Antibody Fv mutations against a Spirochaetales cupin domain protein

The binder covered a surface of strand, loop and short helix on its target, a cupin domain-containing protein from Spirochaetales. The site mixed a hydrophobic patch, a loop rich in proline and histidine, and charges of both signs. Every structure and outcome here was computed, not measured in an assay.

Target sequence: MSMNYFFDKDIEAFDLSDKSKRKTIAHGKNLTTCHLYFEAGGIGEPHKHPQTQVTIVLSGRFEFTLNGDTVLLSSGDSVYIPGNAEHSLVCLEKGELIDVFTPEREDLI

Starting Fv: VH: EVKLVESGGGLVQPGGSLRLSCATSGFYIPAFLMAWVRQPPGKALEWLAFIKDKLKGDTTDYSASVKGRFTISRDNSQSILYLQMNTLRAEDSATYYCARMLTPDSNSSYWGQGTLVTVSA VL: QVLMTQTPLSLPVSLGDQASISCRSSQSLLDSYGESDLEWYLQKPGQSPKLLIYKGSWRASGVPDRFSGSGSGTDFTLKISRVEAEDLGVYYCFQTYKSPYTFGGGTKLEIK

Predicted structure:
């Protein structure tokens, strides 16, 4: 019924580690959005996928690596990650990210 | 550093039981698809079982050769994956590997060094 | 059950040669997104398997770009552009499309 509205209180977080968790939030056929929560020292392991990704830093500080190039990101910063580009991160200060993927990431739903 | 170490292999008689353990470190085991795979001496790899990540409900799946006899499980508090093997047969003799399979959050797999099981009268 | 057939069973090469290994499935491994649920592994002598390729053509982390996978649906090829001594061992394809999941019989890459 409310297929276009995704209420945070109804979404259970999936623990990725003792220092990170993910909620798959608003999503549809052409787009998946995830809310990521990291404690300091949390790691996003190196990986890649065919979907194009944008990552937006909501809070905290992150060391983000894209195709071997590492930069420091903080609140308001964002990254455009082309399809098939290897990326990873280390959380330096407790924070949160939004990841947006197109087309959908069925493996995260 | 991701690490997997199998233990519990050995010599067992036909009809016997054995429980293999896979001690894991460096990752959060409920977040991953985990597997047991075996390899008889000089032969090909054979998939035995999966236990899916917690998002997929920890559901399990088995090869026909072991379904009903073997059980995959994990202890998330101790970070250990298990394979309970009952009603063992000579054809179950092999090196048994545990593995962390590909996930949405990683494009690598990690395997233990294997533990040898020999089923012999 | 999905049957995975690898050819050749043994592939003797000289260092520096290109090598090509075939895997054929008895049914399509193609998912609804047009990707094939097919992985390639290398097992070096005395070692456990290591993932090389997933989804038919995607290199796993840390795998040199001399390894490439191609094919779709039922016919898959692993190529090594310039064989090095560390590439020797047995190569397995593995389908994750349909339970029970199955490995191919293996292809041994060895020096002439």
């Amino acid at each position: 019924m409310s297929m276009n509205y995704f209420f945070d209180k109804d979404i259970e977080a999936f623990d990725l580690s003792d220092k990170s968790k993910r909620k798959t939030i608003a999503h549809g056929k052409n787009l998946t959005t995830c809310h990521l929560y990291f404690e300091a020292g949390g790691i996003g392991e190196p990986h890649k996928h065919p979907q194009t990704q944008v990552t937006i830093v909501l809070s905290g500080r992150f060391e983000f690596t894209l195709n071997g190039d590492t930069v420091l990101l903080s609140s308001g910063d964002s990254v455009y990650i082309p399809g098939n580009a290897e990326h990873s991160l280390v959380c330096l200060e407790k924070g949160e990210l939004i990841d947006v993927f197109t087309p959908e990431r069925e493996d995260l739903i | 550093e991701v690490k997997l170490v199998e233990s519990g292999g050995g010599l067992v008689q036909p009809g016997g039981s054995l429980r293999l353990s896979c001690a894991t470190s460096g990752f959060y085991i409920p977040a991953f698809l985990m597997a047991w795979v075996r390899q008889p001496p000089g032969k090909a790899l054979e998939w035995l079982a999966f236990i899916k990540d917690k998002l997929k409900g920890d559901t399990t799946d088995y090869s026909a050769s072991v379904k009903g006899r073997f059980t995959i499980s994990r202890d998330n508090s101790q970070s250990i994956l298990y394979l309970q093997m009952n009603t063992l047969r000579a054809e179950d003799s092999a090196t048994y590997y545990c593995a962390r399979m590909l996930t949405p959050d990683s494009n690598s797999s990690y395997w233990g060094q294997g533990t040898l099981v020999t089923v012999s009268a | 059950q999905v049957l995975m057939t690898q050819t050749p069973l043994s592939l003797p090469v000289s260092l520096g040669d290109q090598a090509s290994i075939s895997c054929r499935s008895s049914q399509s491994l193609l998912d609804s997104y047009g990707e094939s649920d097919l992985e390639w592994y290398l097992q070096k002598p005395g070692q456990s398997p290591k993932l090389l390729i997933y989804k038919g053509s995607w290199r796993a982390s840390g795998v040199p770009d001399r390894f490439s996978g191609s094919g779709s649906g039922t016919d898959f090829t692993l190529k090594i552009s310039r064989v090095e001594a560390e590439d020797l061992g047995v190569y397995y394809c593995f389908q994750t499309y349909k339970s029970p999941y199955t490995f191919g019989g293996g292809t041994k890459l060895e020096i002439k």

HC and LC mark the binder's heavy and light chains, each numbered sequentially. At the start, CDR-H1 and CDR-H2 lay along target F14 to S17, CDR-H3 reached target R22 and E45, and the light chain met target K48 to P50, N84, E104 and E106. Each candidate was compared with the parent sequence, meaning the best design up to that point.

1. My read on LC W58→V was a large loss in predicted affinity. In CDR-L2, the tryptophan had rested against target K48, H49, P50 and N84. With valine the complex could not be placed reliably, probably because a short branched side chain cannot cover the surface that an indole ring spans.

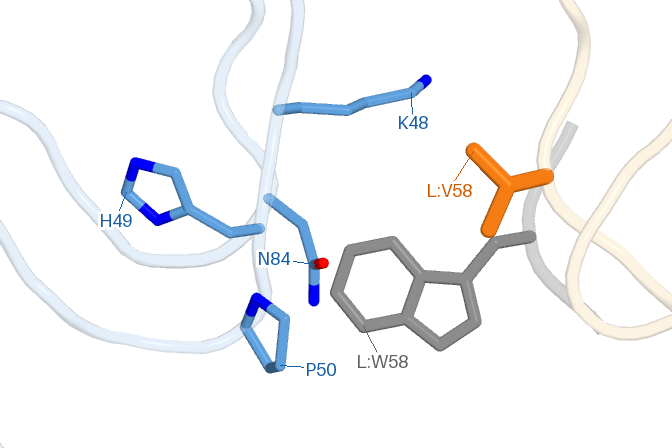
LC W58→V beside target K48, H49, P50 and N84, with the old side chain gray, the new one orange and target residues blue. These views use one predicted model apiece and draw its polar contacts as dashes; the text goes by what most predictions agree on, which may be fewer bonds.

2. For the variant combining HC S106→G and LC Y33→F, binding was expected to be much weaker than the parent sequence's. The CDR-H3 serine had hydrogen-bonded to target E45, and the CDR-L1 tyrosine had lain against target E104 and E106. Both lost a hydroxyl, and glycine may have loosened its loop, but no dependable pose emerged and the two effects could not be separated.

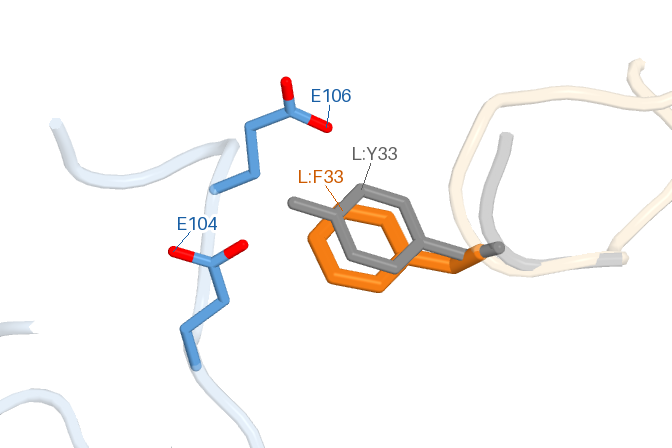
LC Y33→F near target E104 and E106, with the variant laid onto the earlier design's pose.

3. Computed against the parent sequence, HC S106→Q was strongly negative for binding. Serine had fitted closely against target E45, whereas glutamine left the binding mode uncertain. Glutamine can also form hydrogen bonds, so its extra length seemed the likelier problem.

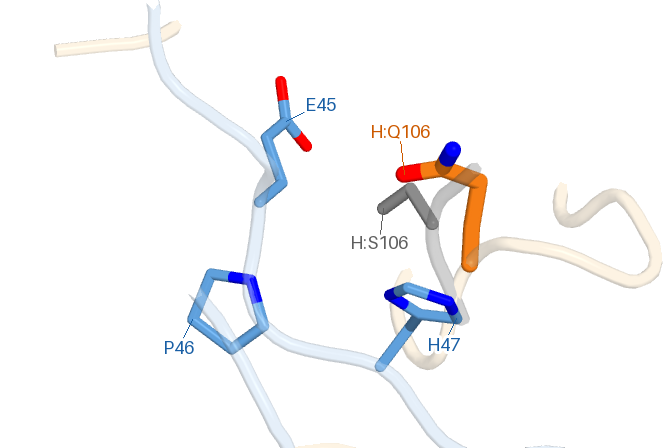
HC S106→Q with target E45, P46 and H47.

4. I read HC K52→R with HC D53→N as a gain in predicted affinity. In CDR-H2, neither residue at HC 52 held a steady target contact, and HC N53 only grazed target F14, where aspartate had packed. Elsewhere, HC K56 gained contact with target D107, and HC N107 formed a backbone-to-backbone hydrogen bond with target P46. Removing a negative charge may have helped the loop approach acidic target D107, though neither mutation could be credited alone. Both entered the parent sequence.

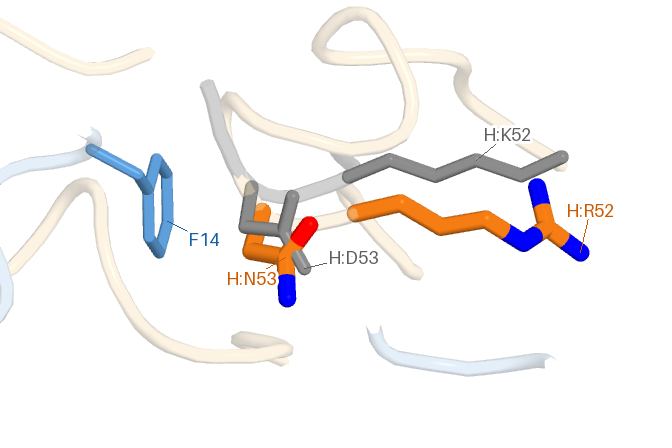
HC D53→N and HC K52→R with target F14.

5. With HC Y28→S and HC L55→Y, expected binding was on par with the parent sequence's. In CDR-H1, serine gave up tyrosine's contact with target S17 but still touched target D15 and L16 and hydrogen-bonded to their backbones. HC Y55 covered target F14 and L108 as leucine had, while HC K56 lost target D107. Gains and losses may have cancelled, and neither mutation was kept.

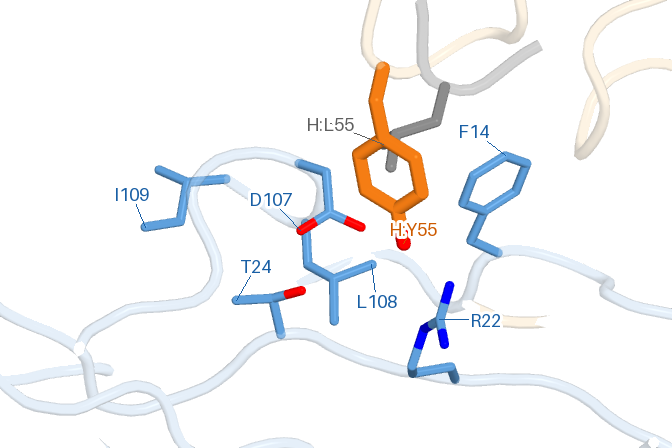
HC L55→Y among target F14, R22, T24, D107, L108 and I109.

6. The computed outcome for LC Y33→S was negative for binding. Tyrosine had by now only brushed target E106, and serine made no lasting contact. HC L55, K56 and N107 lost their links to target L108, D107 and P46 respectively, although HC P104 gained a backbone hydrogen bond to target R105 and LC W58 picked up target P50. This suggested that a bulky ring at LC 33 helped set how the whole Fv sat.

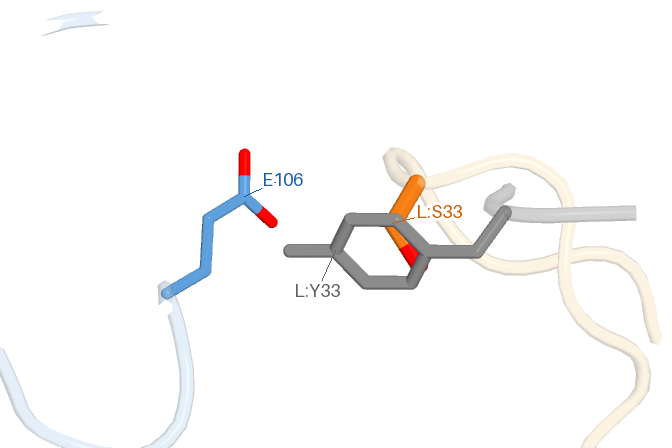
LC Y33→S with target E106.

7. My read on HC N107→R was a steep drop in predicted affinity. This CDR-H3 asparagine had rested on target H47 and hydrogen-bonded to the backbones of target P46 and K48. Arginine gave no trustworthy pose, and was plausibly too long for so close a fit, besides bringing positive charge near target K48.

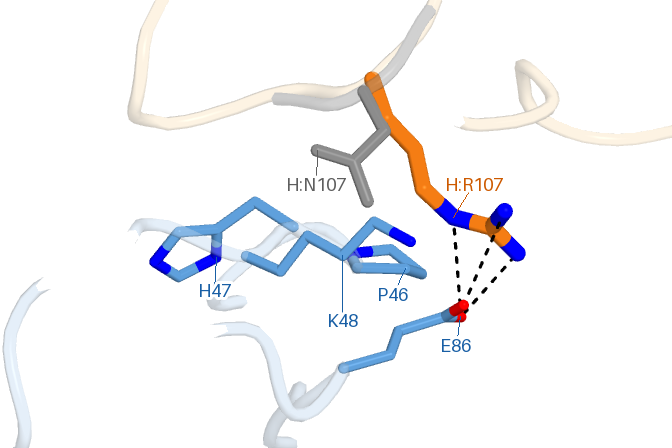
HC N107→R with target P46, H47, K48 and E86.

8. For HC N107→Y, binding was expected to be far weaker than the parent sequence's. The compact amide that had bonded to the target K48 backbone became a large ring, and the complex had no settled arrangement. Since tyrosine is neutral, poor fit seemed a better explanation than charge alone at this position.

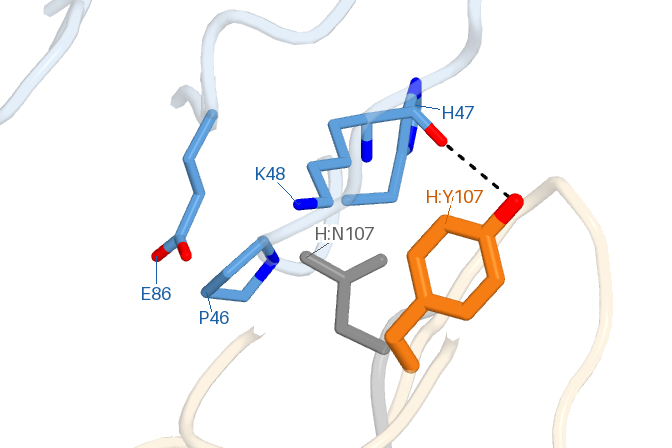
HC N107→Y with target P46, H47, K48 and E86.

9. Computed against the parent sequence, HC D105→N was sharply negative for binding. The CDR-H3 aspartate had formed salt bridges with target R22 and R105. Asparagine kept nearly the same shape yet yielded no reliable complex, which pointed to the negative charge as what these arginines required.

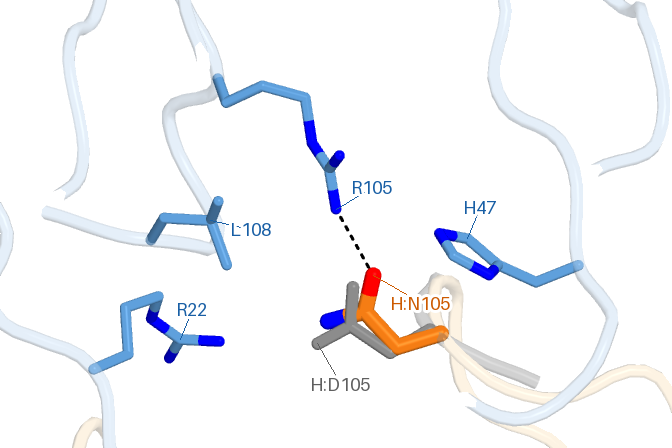
HC D105→N with target R22, H47, R105 and L108.

10. I read HC R100→Y as a large loss in predicted affinity. The arginine, near the base of CDR-H3, had made a salt bridge with target E45. Tyrosine could not replace that charge pairing, a likely reason why the pose became uncertain.

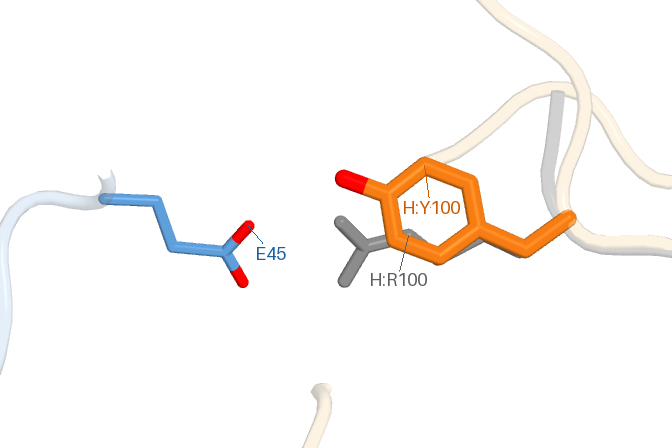
HC R100→Y near target E45, with the variant laid onto the earlier design's pose.

11. For HC R100→Y together with HC P104→Y, expected binding fell far below the parent sequence's. Besides removing the partner of target E45, this candidate replaced a proline that had touched target D107 and probably stiffened CDR-H3. No clear pose remained. HC R100→Y had been very damaging alone, so the proline's own contribution stayed unknown.

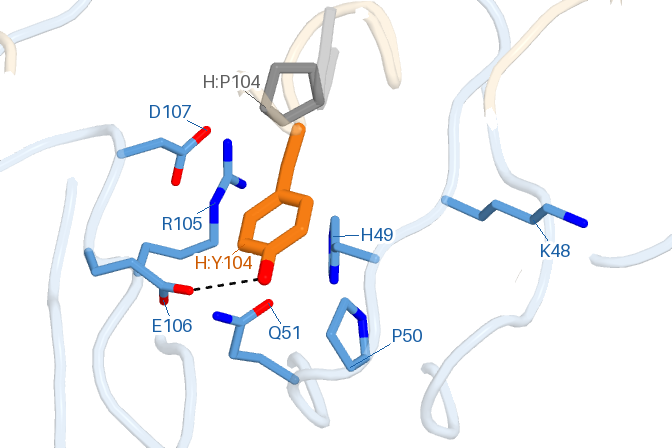
HC P104→Y with target K48 to Q51 and R105 to D107.

12. The computed outcome for HC S106→I with HC N107→V was strongly negative for binding. Small polar side chains that had hydrogen-bonded to target E45 and the target K48 backbone became branched hydrocarbons, and the Fv could not be positioned with confidence. Crowding or lost polarity at either position could have been responsible.

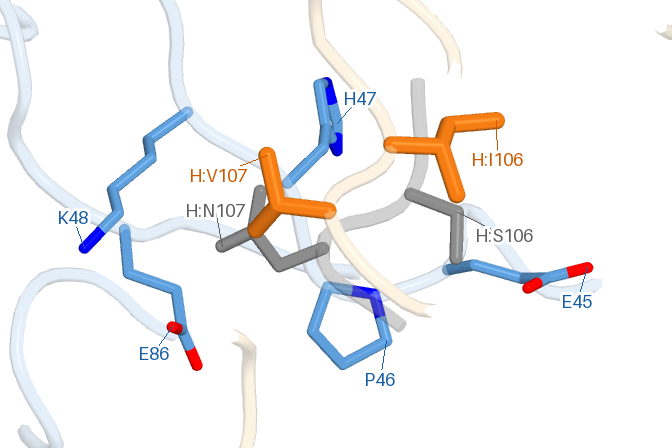
HC N107→V and HC S106→I with target E45 to K48 and E86.

13. My read on LC Y33→F alone was a large gain in predicted affinity. Where tyrosine had skimmed target E106, phenylalanine settled against target P50, Q51 and P103. Without its hydroxyl, the ring presumably suited the nonpolar proline faces better. HC K56 also gained a hydrogen bond to the target I109 backbone, while HC D105 came close to the like charge of target D107. The mutation joined the parent sequence. In hindsight it cast suspicion on HC S106→G in candidate 2, although the parent sequence had changed since then.

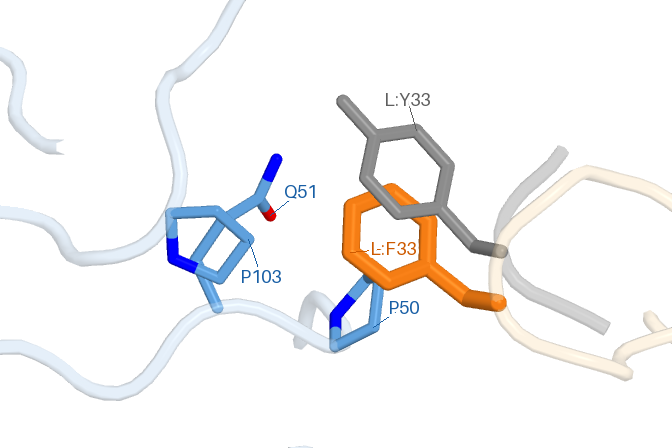
LC Y33→F with target P50, Q51 and P103, the old binder laid onto the new pose.

14. For HC T103→S, binding was expected to be weaker than the parent sequence's. Neither residue touched the target consistently, so direct contacts did not explain the result. Nearby, HC D105 escaped target D107 but lost its salt bridge with target R105, which instead hydrogen-bonded to the HC P104 backbone. Threonine's methyl group may have helped hold CDR-H3 in shape.

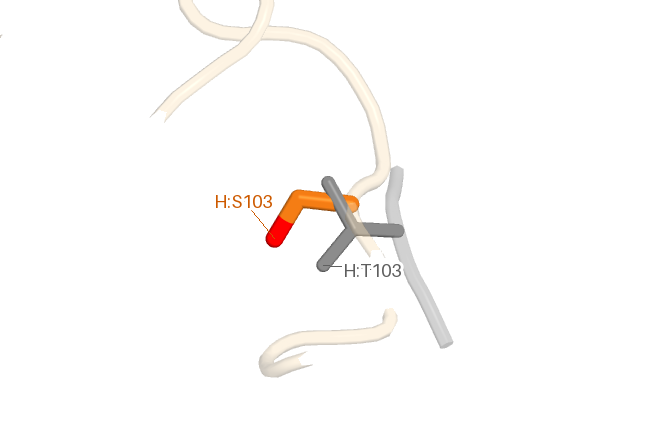
HC T103→S, with no target residue close enough to be drawn.

15. Computed against the parent sequence, LC E35→L was positive for binding. The CDR-L1 glutamate had made only marginal contact with target N84, whereas leucine lay against target P50, probably extending the nonpolar patch beside LC F33. LC W58 gained target H49, and HC N107 shifted its packing from target H47 to P46. HC S106 lost its hydrogen bond to target E45, suggesting that this bond was dispensable. The mutation was kept.

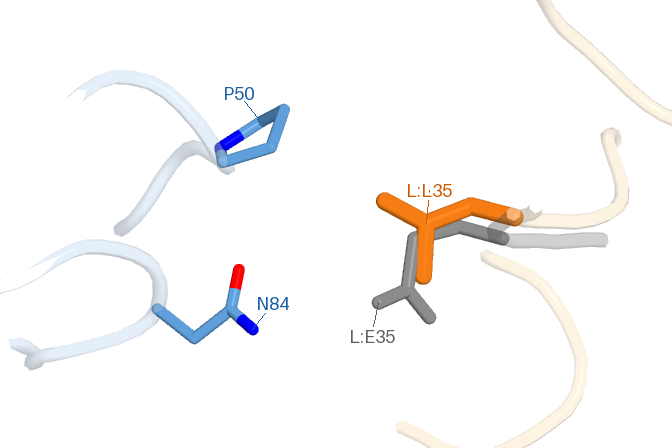
LC E35→L with target P50 and N84.

Candidate 15 was the best design overall, carrying HC K52→R, HC D53→N, LC Y33→F and LC E35→L. Its predicted binding was far better than the starting Fv's, and its interface was modelled with confidence.

Final Fv: VH: EVKLVESGGGLVQPGGSLRLSCATSGFYIPAFLMAWVRQPPGKALEWLAFIRNKLKGDTTDYSASVKGRFTISRDNSQSILYLQMNTLRAEDSATYYCARMLTPDSNSSYWGQGTLVTVSA VL: QVLMTQTPLSLPVSLGDQASISCRSSQSLLDSFGLSDLEWYLQKPGQSPKLLIYKGSWRASGVPDRFSGSGSGTDFTLKISRVEAEDLGVYYCFQTYKSPYTFGGGTKLEIK

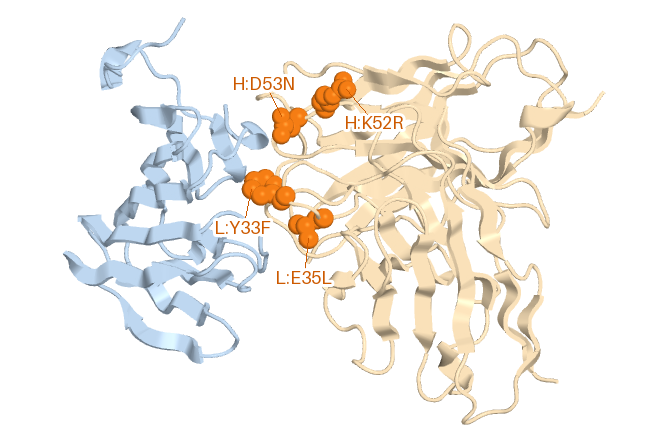
The whole final complex, with the target pale blue, the binder pale orange and the side chains that differ from the start as orange spheres.

Against this target, the predictions favored a charge-matched CDR-H3, with arginine at HC 100 for target E45 and aspartate at HC 105 for target R22 and R105. They also favored threonine at HC 103, a small serine at HC 106 and a compact asparagine at HC 107 against the target backbone.

Around that polar centre they preferred aromatic and nonpolar side chains: LC F33 and L35 on the surface around target P50, and LC W58 across target K48, H49 and N84. HC A31 and L55 covered the hydrophobic patch at target F14, and HC K56 reached target E106, D107 and I109 in a loop carrying the favored HC R52 and N53 pair. HC 28 and 55 tolerated the one joint change tried. The predictions argued against neutralizing either salt-bridging residue, adding bulk at HC 106 or 107, or replacing the rings at LC 33 and 58 with small side chains.